An exposed phenylalanine stands on a β-strand in the middle of this site, with other aromatic rings beside it and arginines and polar side chains around the rim. The target is a bacterial protein containing a cold-shock domain, and the binder is a 126-residue nanobody. All structures and binding effects described here come from computation, and none is a laboratory result.

Target sequence: MATGTITRIVKDRGFGFIQPEGATQEVFFHKSALESGSFDELAEGGTVEFDTEPDPRQPERSRAVRVRPRS

Starting nanobody: QVQLQESGGGLVQAGGSLRLSCAASERTSRINAMGWFRQGPGKEREFAAAIIWYVDLTYYADSVKGRFTISRDNDKNTVYLQMNSLKPDDTAVYYCAASDRLSSRLVRRIKFYDYWGQGTQVTVSS

In silico complex, binder last:
């Protein structure tokens, strides 16, 4: 379980990026990784909780999964 | 050990087009972003365009939006800059740059990029 801030939302393509607290790099998430809520209502600057797993397209990198807005 | 080689520069009349290419040699690192910066006579190096490799997310300076298109090869490690409707103000040395970091916020910044090409001259005559 990690916490981070949404840095970019690309609504028309269904993905975004999260800056994890304490990390130097952002992590990618697809809209299908949301556990609850609506992707269209996410905002840049919003705080989320999430897990990370190997990215199926590039397994040496991670992507965010089980993404949950905090408020 | 990442080496970048630009090509496609040259002299062109205003209103013309050029296509720049940048091939990356990669042995020990993985590229997440590539971009083009340019330095005109007497000016500082400035951002022109960038692409986040993984998702093909593109970024453009306002001065080139609608005229320049950045793209990449599906085989990775090669980026292109299609430059249309060229103006004399586009005259510059164009530098290819690459980063192995992932950031949606920092791709416009010179310091985000650790690998740089030697530059290719683009000259647009009036």
């Amino acid at each position: 379980m990690a916490t981070g801030t949404i840095t970019r939302i690309v609504k028309d393509r269904g993905f975004g990026f999260i800056q994890p607290e304490g990390a130097t790099q952002e992590v990618f998430f697809h809209k299908s990784a949301l556990e609850s809520g609506s992707f269209d209502e996410l905002a840049e600057g919003g705080t989320v909780e999430f897990d990370t797993e190997p990215d199926p397209r590039q397994p040496e990198r991670s992507r965010a999964v089980r993404v949950r807005p905090r408020s | 050990q990442v080496q970048l080689q630009e090509s496609g520069g040259g002299l062109v009349q205003a209103g013309g087009s050029l296509r720049l290419s940048c091939a990356a040699s990669e042995r020990t690192s993985r590229i997440n972003a590539m971009g083009w910066f340019r330095q005109g006579p007497g000016k500082e190096r400035e951002f022109a365009a960038a692409i986040i490799w993984y998702v093909d997310l593109t970024y453009y300076a306002d001065s080139v939006k609608g005229r320049f298109t950045i793209s990449r090869d599906n085989d990775k490690n090669t980026v292109y800059l299609q430059m249309n409707s060229l103006k004399p103000d586009d005259t510059a040395v164009y530098y290819c740059a690459a980063s192995d970091r992932l950031s949606s916020r920092l791709v416009r910044r010179i310091k985000f990029y650790d690998y740089w090409g030697q530059g290719t001259q683009v000259t647009v005559s009036s």

Residues are numbered sequentially along each chain, without an antibody numbering scheme. The central ring is the target's Phe17, and its neighbours are Phe15 and Phe28. The starting nanobody lays CDR2 across these strands, sets CDR3 against Phe17 and the loop carrying Gln25 and Glu26, and reaches Glu60 and Arg61 with CDR1. Each round makes one replacement in the running best and is judged against it.

The first round, I52M in CDR2, is predicted to weaken binding. The binder's Ile52 only grazes the target's Phe17, whereas methionine packs against it. The added contact does not explain the loss, though giving up a stiff, branched side chain for a flexible one may carry a cost. The starting design remains the running best.

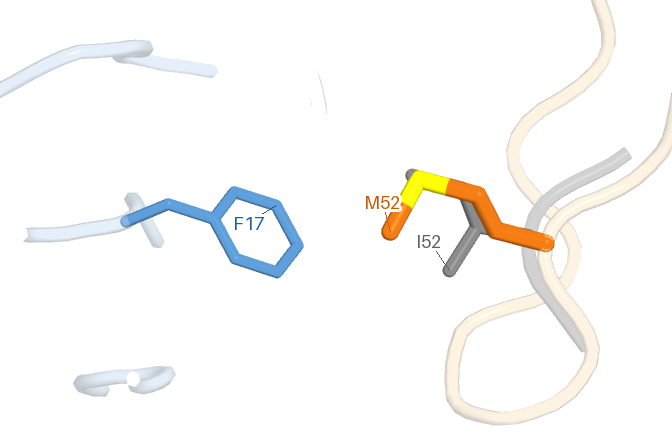
I52M beside the target's Phe17, with the old side chain in gray, the new one in orange and target residues in blue. These views use one predicted model apiece and draw its polar contacts as dashes; the description keeps to bonds found in a majority of the models.

Y54F, also in CDR2, is expected to enhance affinity and becomes the running best. Tyrosine packs against the target's Phe28, Asp55, Arg57 and Gln58, and hydrogen-bonds to Asp55, Arg63 and, through a backbone bond, Arg57. Phenylalanine keeps only the packing on Phe28 and Gln58. The ring seems to be the useful part, and the hydroxyl's bonds may not repay the cost of stripping water from it.

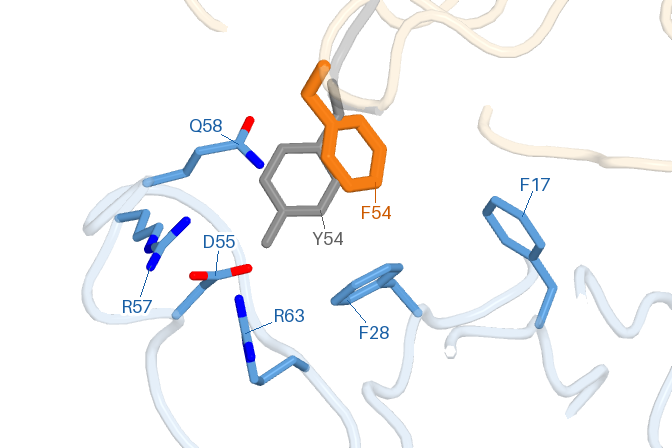
Y54F among the target's Phe28, Asp55, Arg57, Gln58 and Arg63.

With F54V at the same position, the modelled interface deteriorates. Valine still touches the target's Gln58 but loses Phe28, and new packing between the binder's Asn32 and the target's Arg61 does not compensate. A small hydrophobic group apparently cannot stand in for the ring, so Phe54 stays.

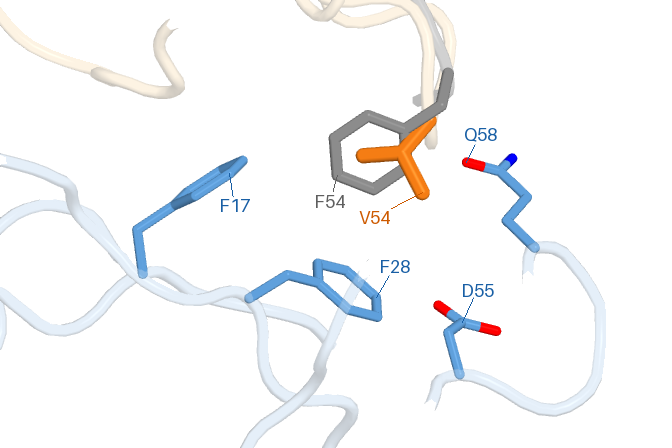
F54V with the target's Phe28, Asp55 and Gln58.

L57I in CDR2 is expected to reduce affinity sharply. The binder's Leu57 rests on the target's Arg8 and Val10, while isoleucine lies against Phe15 and Phe17 instead. The two side chains are equal in size and similarly hydrophobic, which points to shape: branching next to the backbone probably spoils the fit.

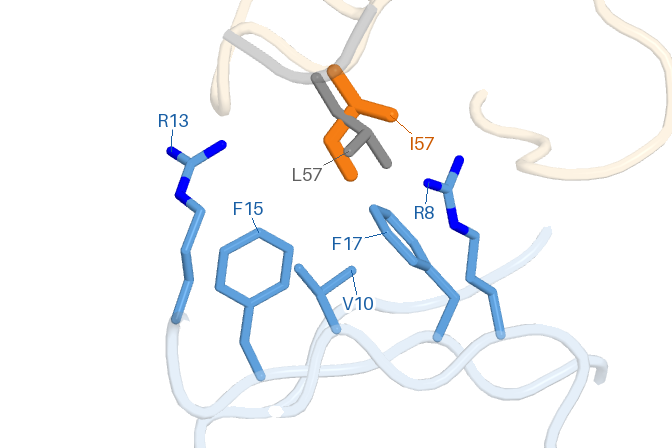
L57I with the target's Arg8, Val10, Phe15 and Phe17.

Placing an acid there, L57E, is predicted to weaken binding greatly. Glutamate forms salt bridges with the target's Arg8 and Arg13 and touches Phe15. However, leucine's packing on Arg8 and Val10 is gone, as is the hydrogen bond from the binder's Tyr59 to Arg8. Pairing with exposed arginines seems a poor trade for a fitted nonpolar contact, and Leu57 is retained.

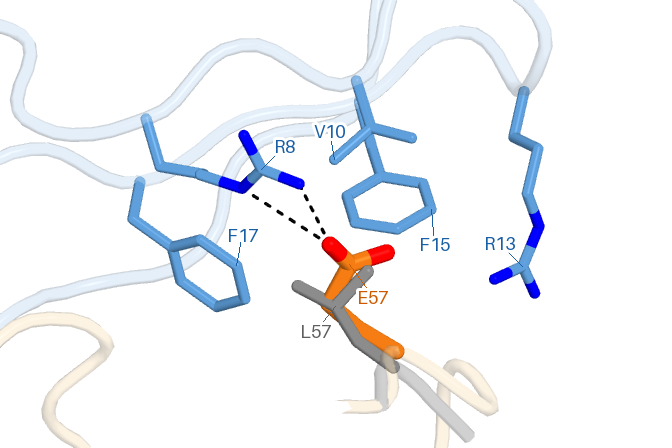
L57E near the target's Arg8, Val10, Arg13 and Phe15.

The modelled interface improves with N32Q in CDR1. Asparagine hydrogen-bonds to the target's Arg61. Glutamine, a methylene longer, packs along Arg61 and hydrogen-bonds to Gln58, and the binder's Phe54 gains a backbone hydrogen bond to the target's Arg57. The extra reach plausibly lets one side chain engage both sides of this loop. The running best now carries Gln32 and Phe54.

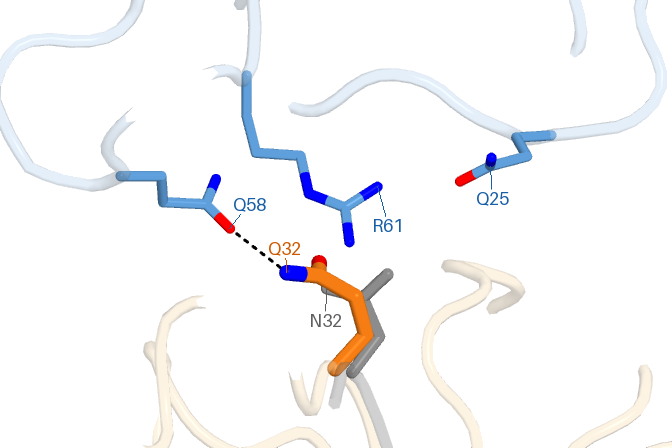
N32Q with the target's Gln58 and Arg61.

In CDR3, L102N is expected to bring a large drop in affinity. The binder's Leu102 packs on the target's Phe17 and Val27, makes a backbone hydrogen bond with Gln25, and pairs main chain to main chain with Glu26. The asparagine variant has no reliably modelled position on the target, so its contacts cannot be read. A small polar amide is presumably a poor cover for this nonpolar patch.

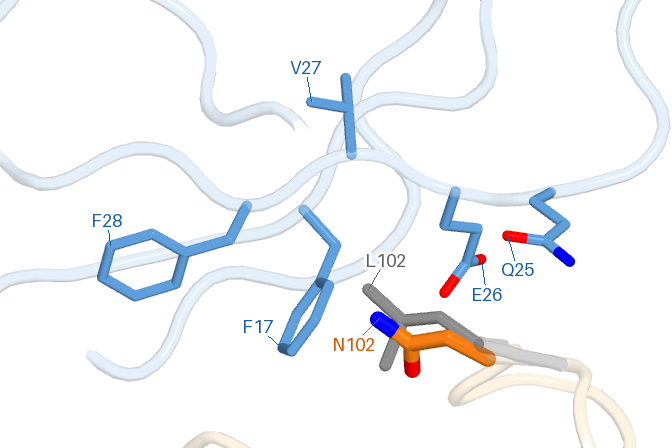
L102N with the target's Phe17, Gln25, Glu26 and Val27.

Next door, R101L leaves predicted affinity essentially unchanged. Arginine lies against the target's Gln25, which leucine scarcely reaches, and the backbone bond from the binder's Phe54 to the target's Arg57 drops out. Neither contact appears to matter much, and with no gain the running best keeps Arg101.

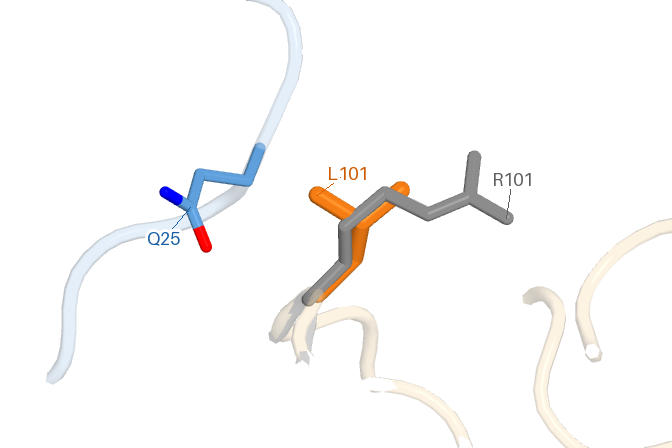
R101L beside the target's Gln25.

D100F in CDR3 also makes no appreciable difference to predicted binding and is set aside. Aspartate and phenylalanine make the same backbone hydrogen bond with the target's Arg61, while the binder's Phe54 again loses its bond to the target's Arg57. A contact made through the main chain may explain why such different side chains serve equally well.

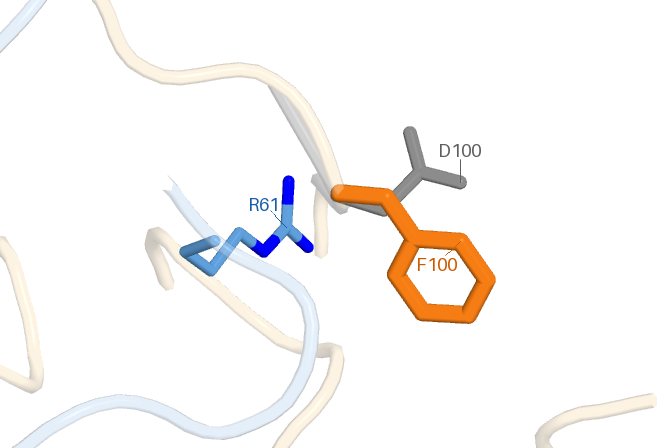
D100F beside the target's Arg61.

L102K is predicted to weaken binding severely. As with asparagine, the variant yields no trustworthy binding arrangement. Lysine has a long carbon chain but ends in a charge, which is probably unwelcome where leucine meets the target's Phe17 and Val27. Both replacements suggest that this position needs a nonpolar side chain.

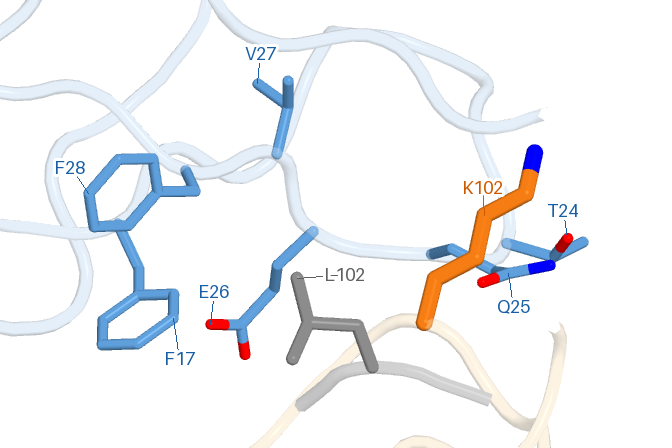
L102K, laid onto the earlier design's pose, with the target's Phe17, Gln25, Glu26 and Val27.

With R105H in CDR3, the modelled interface holds about level. In the running best, Arg105 packs on the target's Thr7, and histidine exchanges that for a hydrogen bond to Glu26. The contacts seem to be of similar worth, and the arginine is kept.

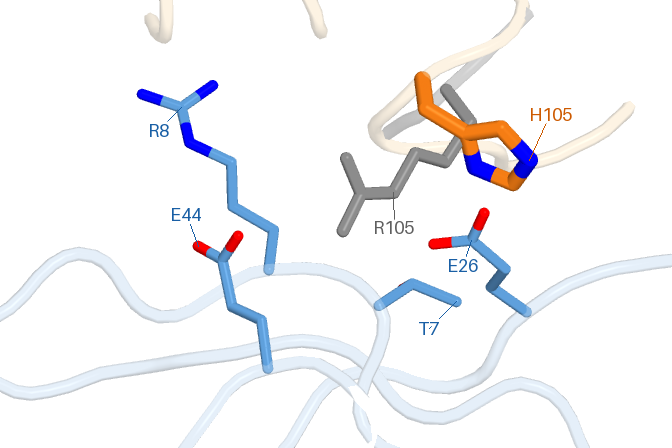
R105H with the target's Thr7 and Glu26.

L57Q is expected to reduce affinity by a wide margin. The binder's Leu57 by now packs on the target's Phe17 as well as Arg8 and Val10, but the glutamine variant cannot be placed on the target with confidence. Since glutamine is neutral, charge alone is unlikely to explain the earlier glutamate result. Losing leucine's nonpolar shape would account for both.

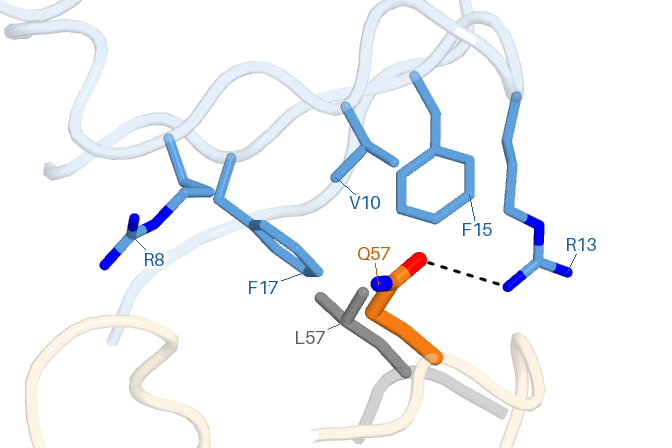
L57Q with the target's Arg8, Val10 and Phe17.

The modelled interface deteriorates markedly with S103Y in CDR3. Serine hydrogen-bonds to the target's Glu26, whereas tyrosine hydrogen-bonds to Gln19 and packs on Gln19, Thr24 and Glu26. The binder's Ile52 gains packing on the target's Phe17, but its Leu57 loses that contact, and the bonds from its Ser104 and Phe54 to the target's Thr7 and Arg57 disappear. The bulky ring probably shifts the nanobody, so Ser103 stays.

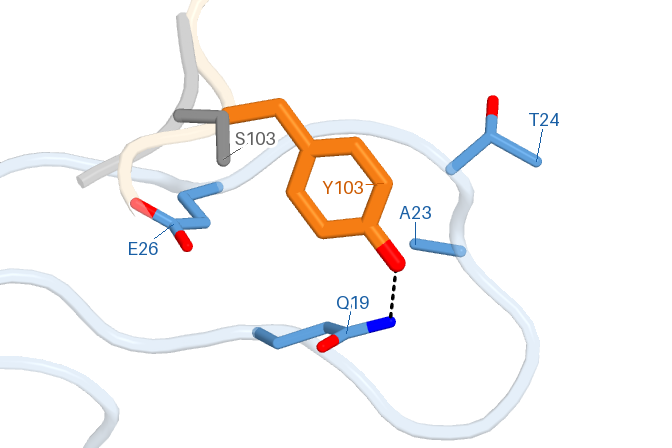
S103Y with the target's Gln19, Thr24 and Glu26.

Back in CDR1, Q32L is predicted to weaken binding substantially. Leucine preserves the packing on the target's Arg61 but cannot make glutamine's hydrogen bond to Gln58. Taken with the asparagine result, this suggests that the position needs both reach and a polar tip. Gln32 is retained.

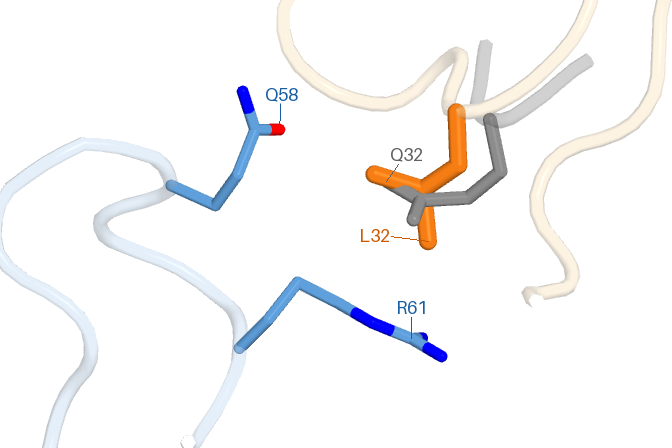
Q32L with the target's Gln58 and Arg61.

D100E is expected to leave affinity about where it is. Glutamate makes the same backbone hydrogen bond with the target's Arg61, and its longer acidic arm finds no new partner. As with phenylalanine, the side chain seems to matter little, and Asp100 remains.

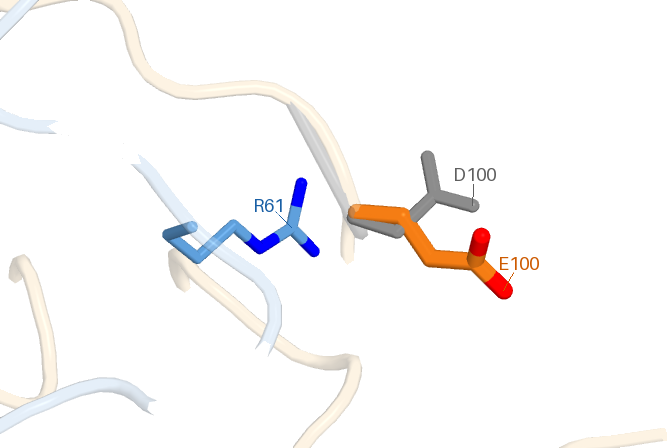
D100E beside the target's Arg61.

L57I, tried now alongside Gln32, is again expected to reduce affinity steeply. Isoleucine touches the target's Val10 and Phe15 but gives up Arg8 and Phe17, and the binder's Phe54 loses its backbone bond to the target's Arg57. The contacts differ from the earlier attempt, yet packing on Arg8 is missing both times, which supports a need for leucine's particular shape.

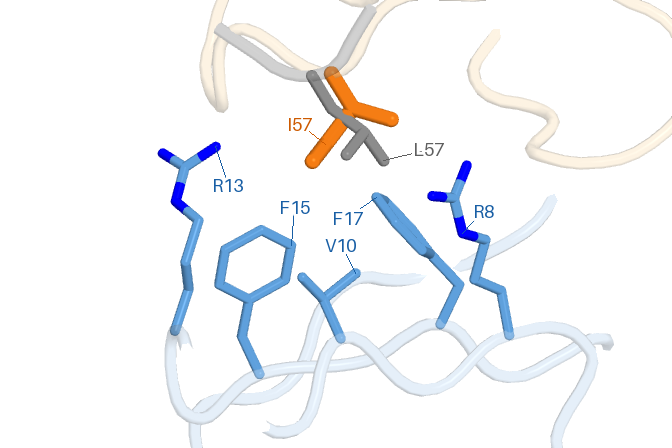
L57I with the target's Arg8, Val10, Phe15 and Phe17.

R30K in CDR1 has no clear effect on predicted binding and is not carried forward. The binder's Arg30, salt-bridged to the target's Glu60 in the starting design, only brushes Arg61 in the running best. Lysine gains a backbone hydrogen bond with Arg61, while the bond from the binder's Phe54 to the target's Arg57 lapses. These look like minor shifts at the edge of the interface.

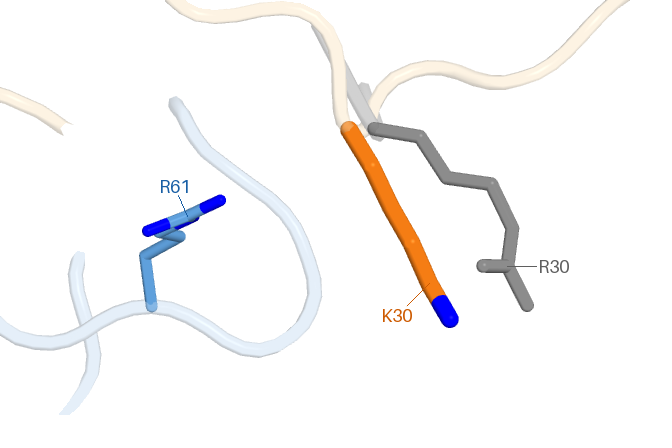
R30K beside the target's Arg61.

The modelled interface is much the same after S29K. Neither serine nor lysine holds a lasting contact with the target from this CDR1 position, so the added charge apparently has nothing to act on. The running best is unchanged.

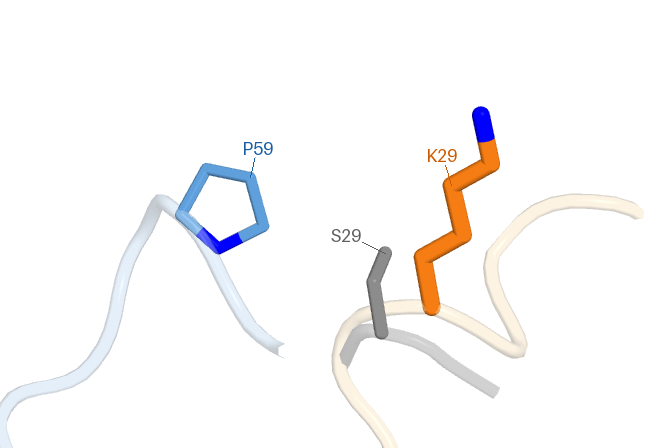
S29K near the target's Pro59.

Y59L in CDR2 is predicted to weaken binding strongly. The binder's Tyr59 hydrogen-bonds to the target's Arg8, while leucine, shorter and lacking a hydroxyl, hardly reaches it. The lost bond is a likely cause, although this replacement removes the ring too and cannot separate their contributions. Tyr59 stays.

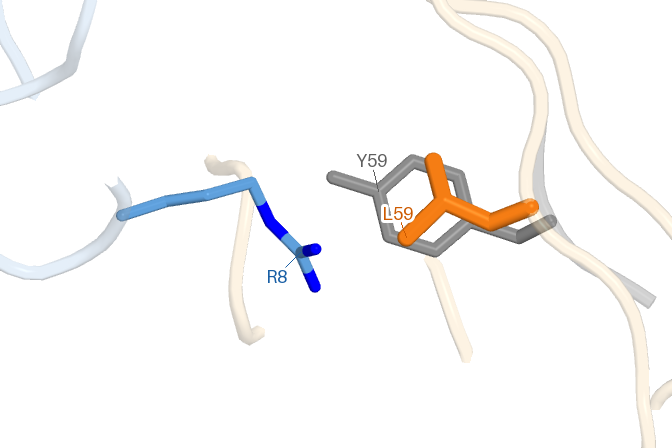
Y59L beside the target's Arg8.

The best design overall carries Y54F and N32Q. It is predicted to bind far more strongly than the starting nanobody, and its interface is modelled with confidence.

Final nanobody: QVQLQESGGGLVQAGGSLRLSCAASERTSRIQAMGWFRQGPGKEREFAAAIIWFVDLTYYADSVKGRFTISRDNDKNTVYLQMNSLKPDDTAVYYCAASDRLSSRLVRRIKFYDYWGQGTQVTVSS

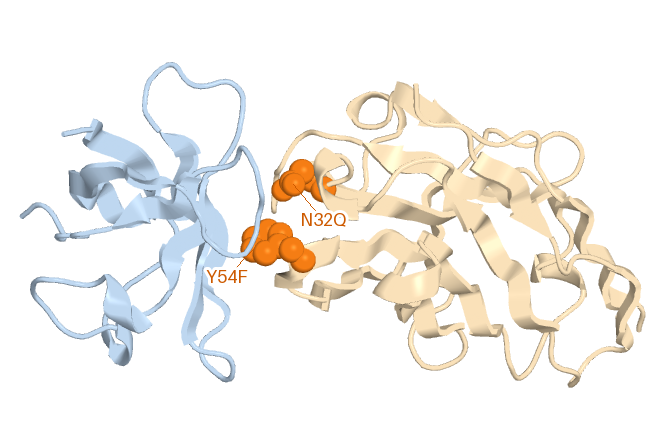
The final complex, with the target in pale blue, the binder in pale orange and the side chains that differ from the start as orange spheres.

Against this target, the predictions favor well-fitted nonpolar side chains over the exposed strands. The binder's Leu57 packs on the target's Arg8, Val10 and Phe17, and its Leu102 on Phe17 and Val27. At binder position 54, phenylalanine suits the target's Phe28 and Gln58 better than tyrosine or valine does. The binder's Val55 covers the target's Phe15 and Phe28, though it is never varied.

Around that core, the predictions favor polar groups of the proper length: the binder's Gln32 for the target's Gln58 and Arg61, Tyr59 for the target's Arg8, and a small Ser103 for the target's Glu26. The binder's Ser104, also untested, hydrogen-bonds to the target's Thr7 and Glu26. Binder positions 29, 30, 100, 101 and 105 tolerate the replacements tried, with no predicted gain.

The changes to avoid in the binder are polar or charged side chains at 57 and 102, isoleucine at 57, methionine at 52, a bulky ring at 103, and leucine in place of the hydrogen-bonding residues at 32 and 59. New contacts, even salt bridges to the target's arginines, bring no predicted benefit here when they displace the packing at the centre.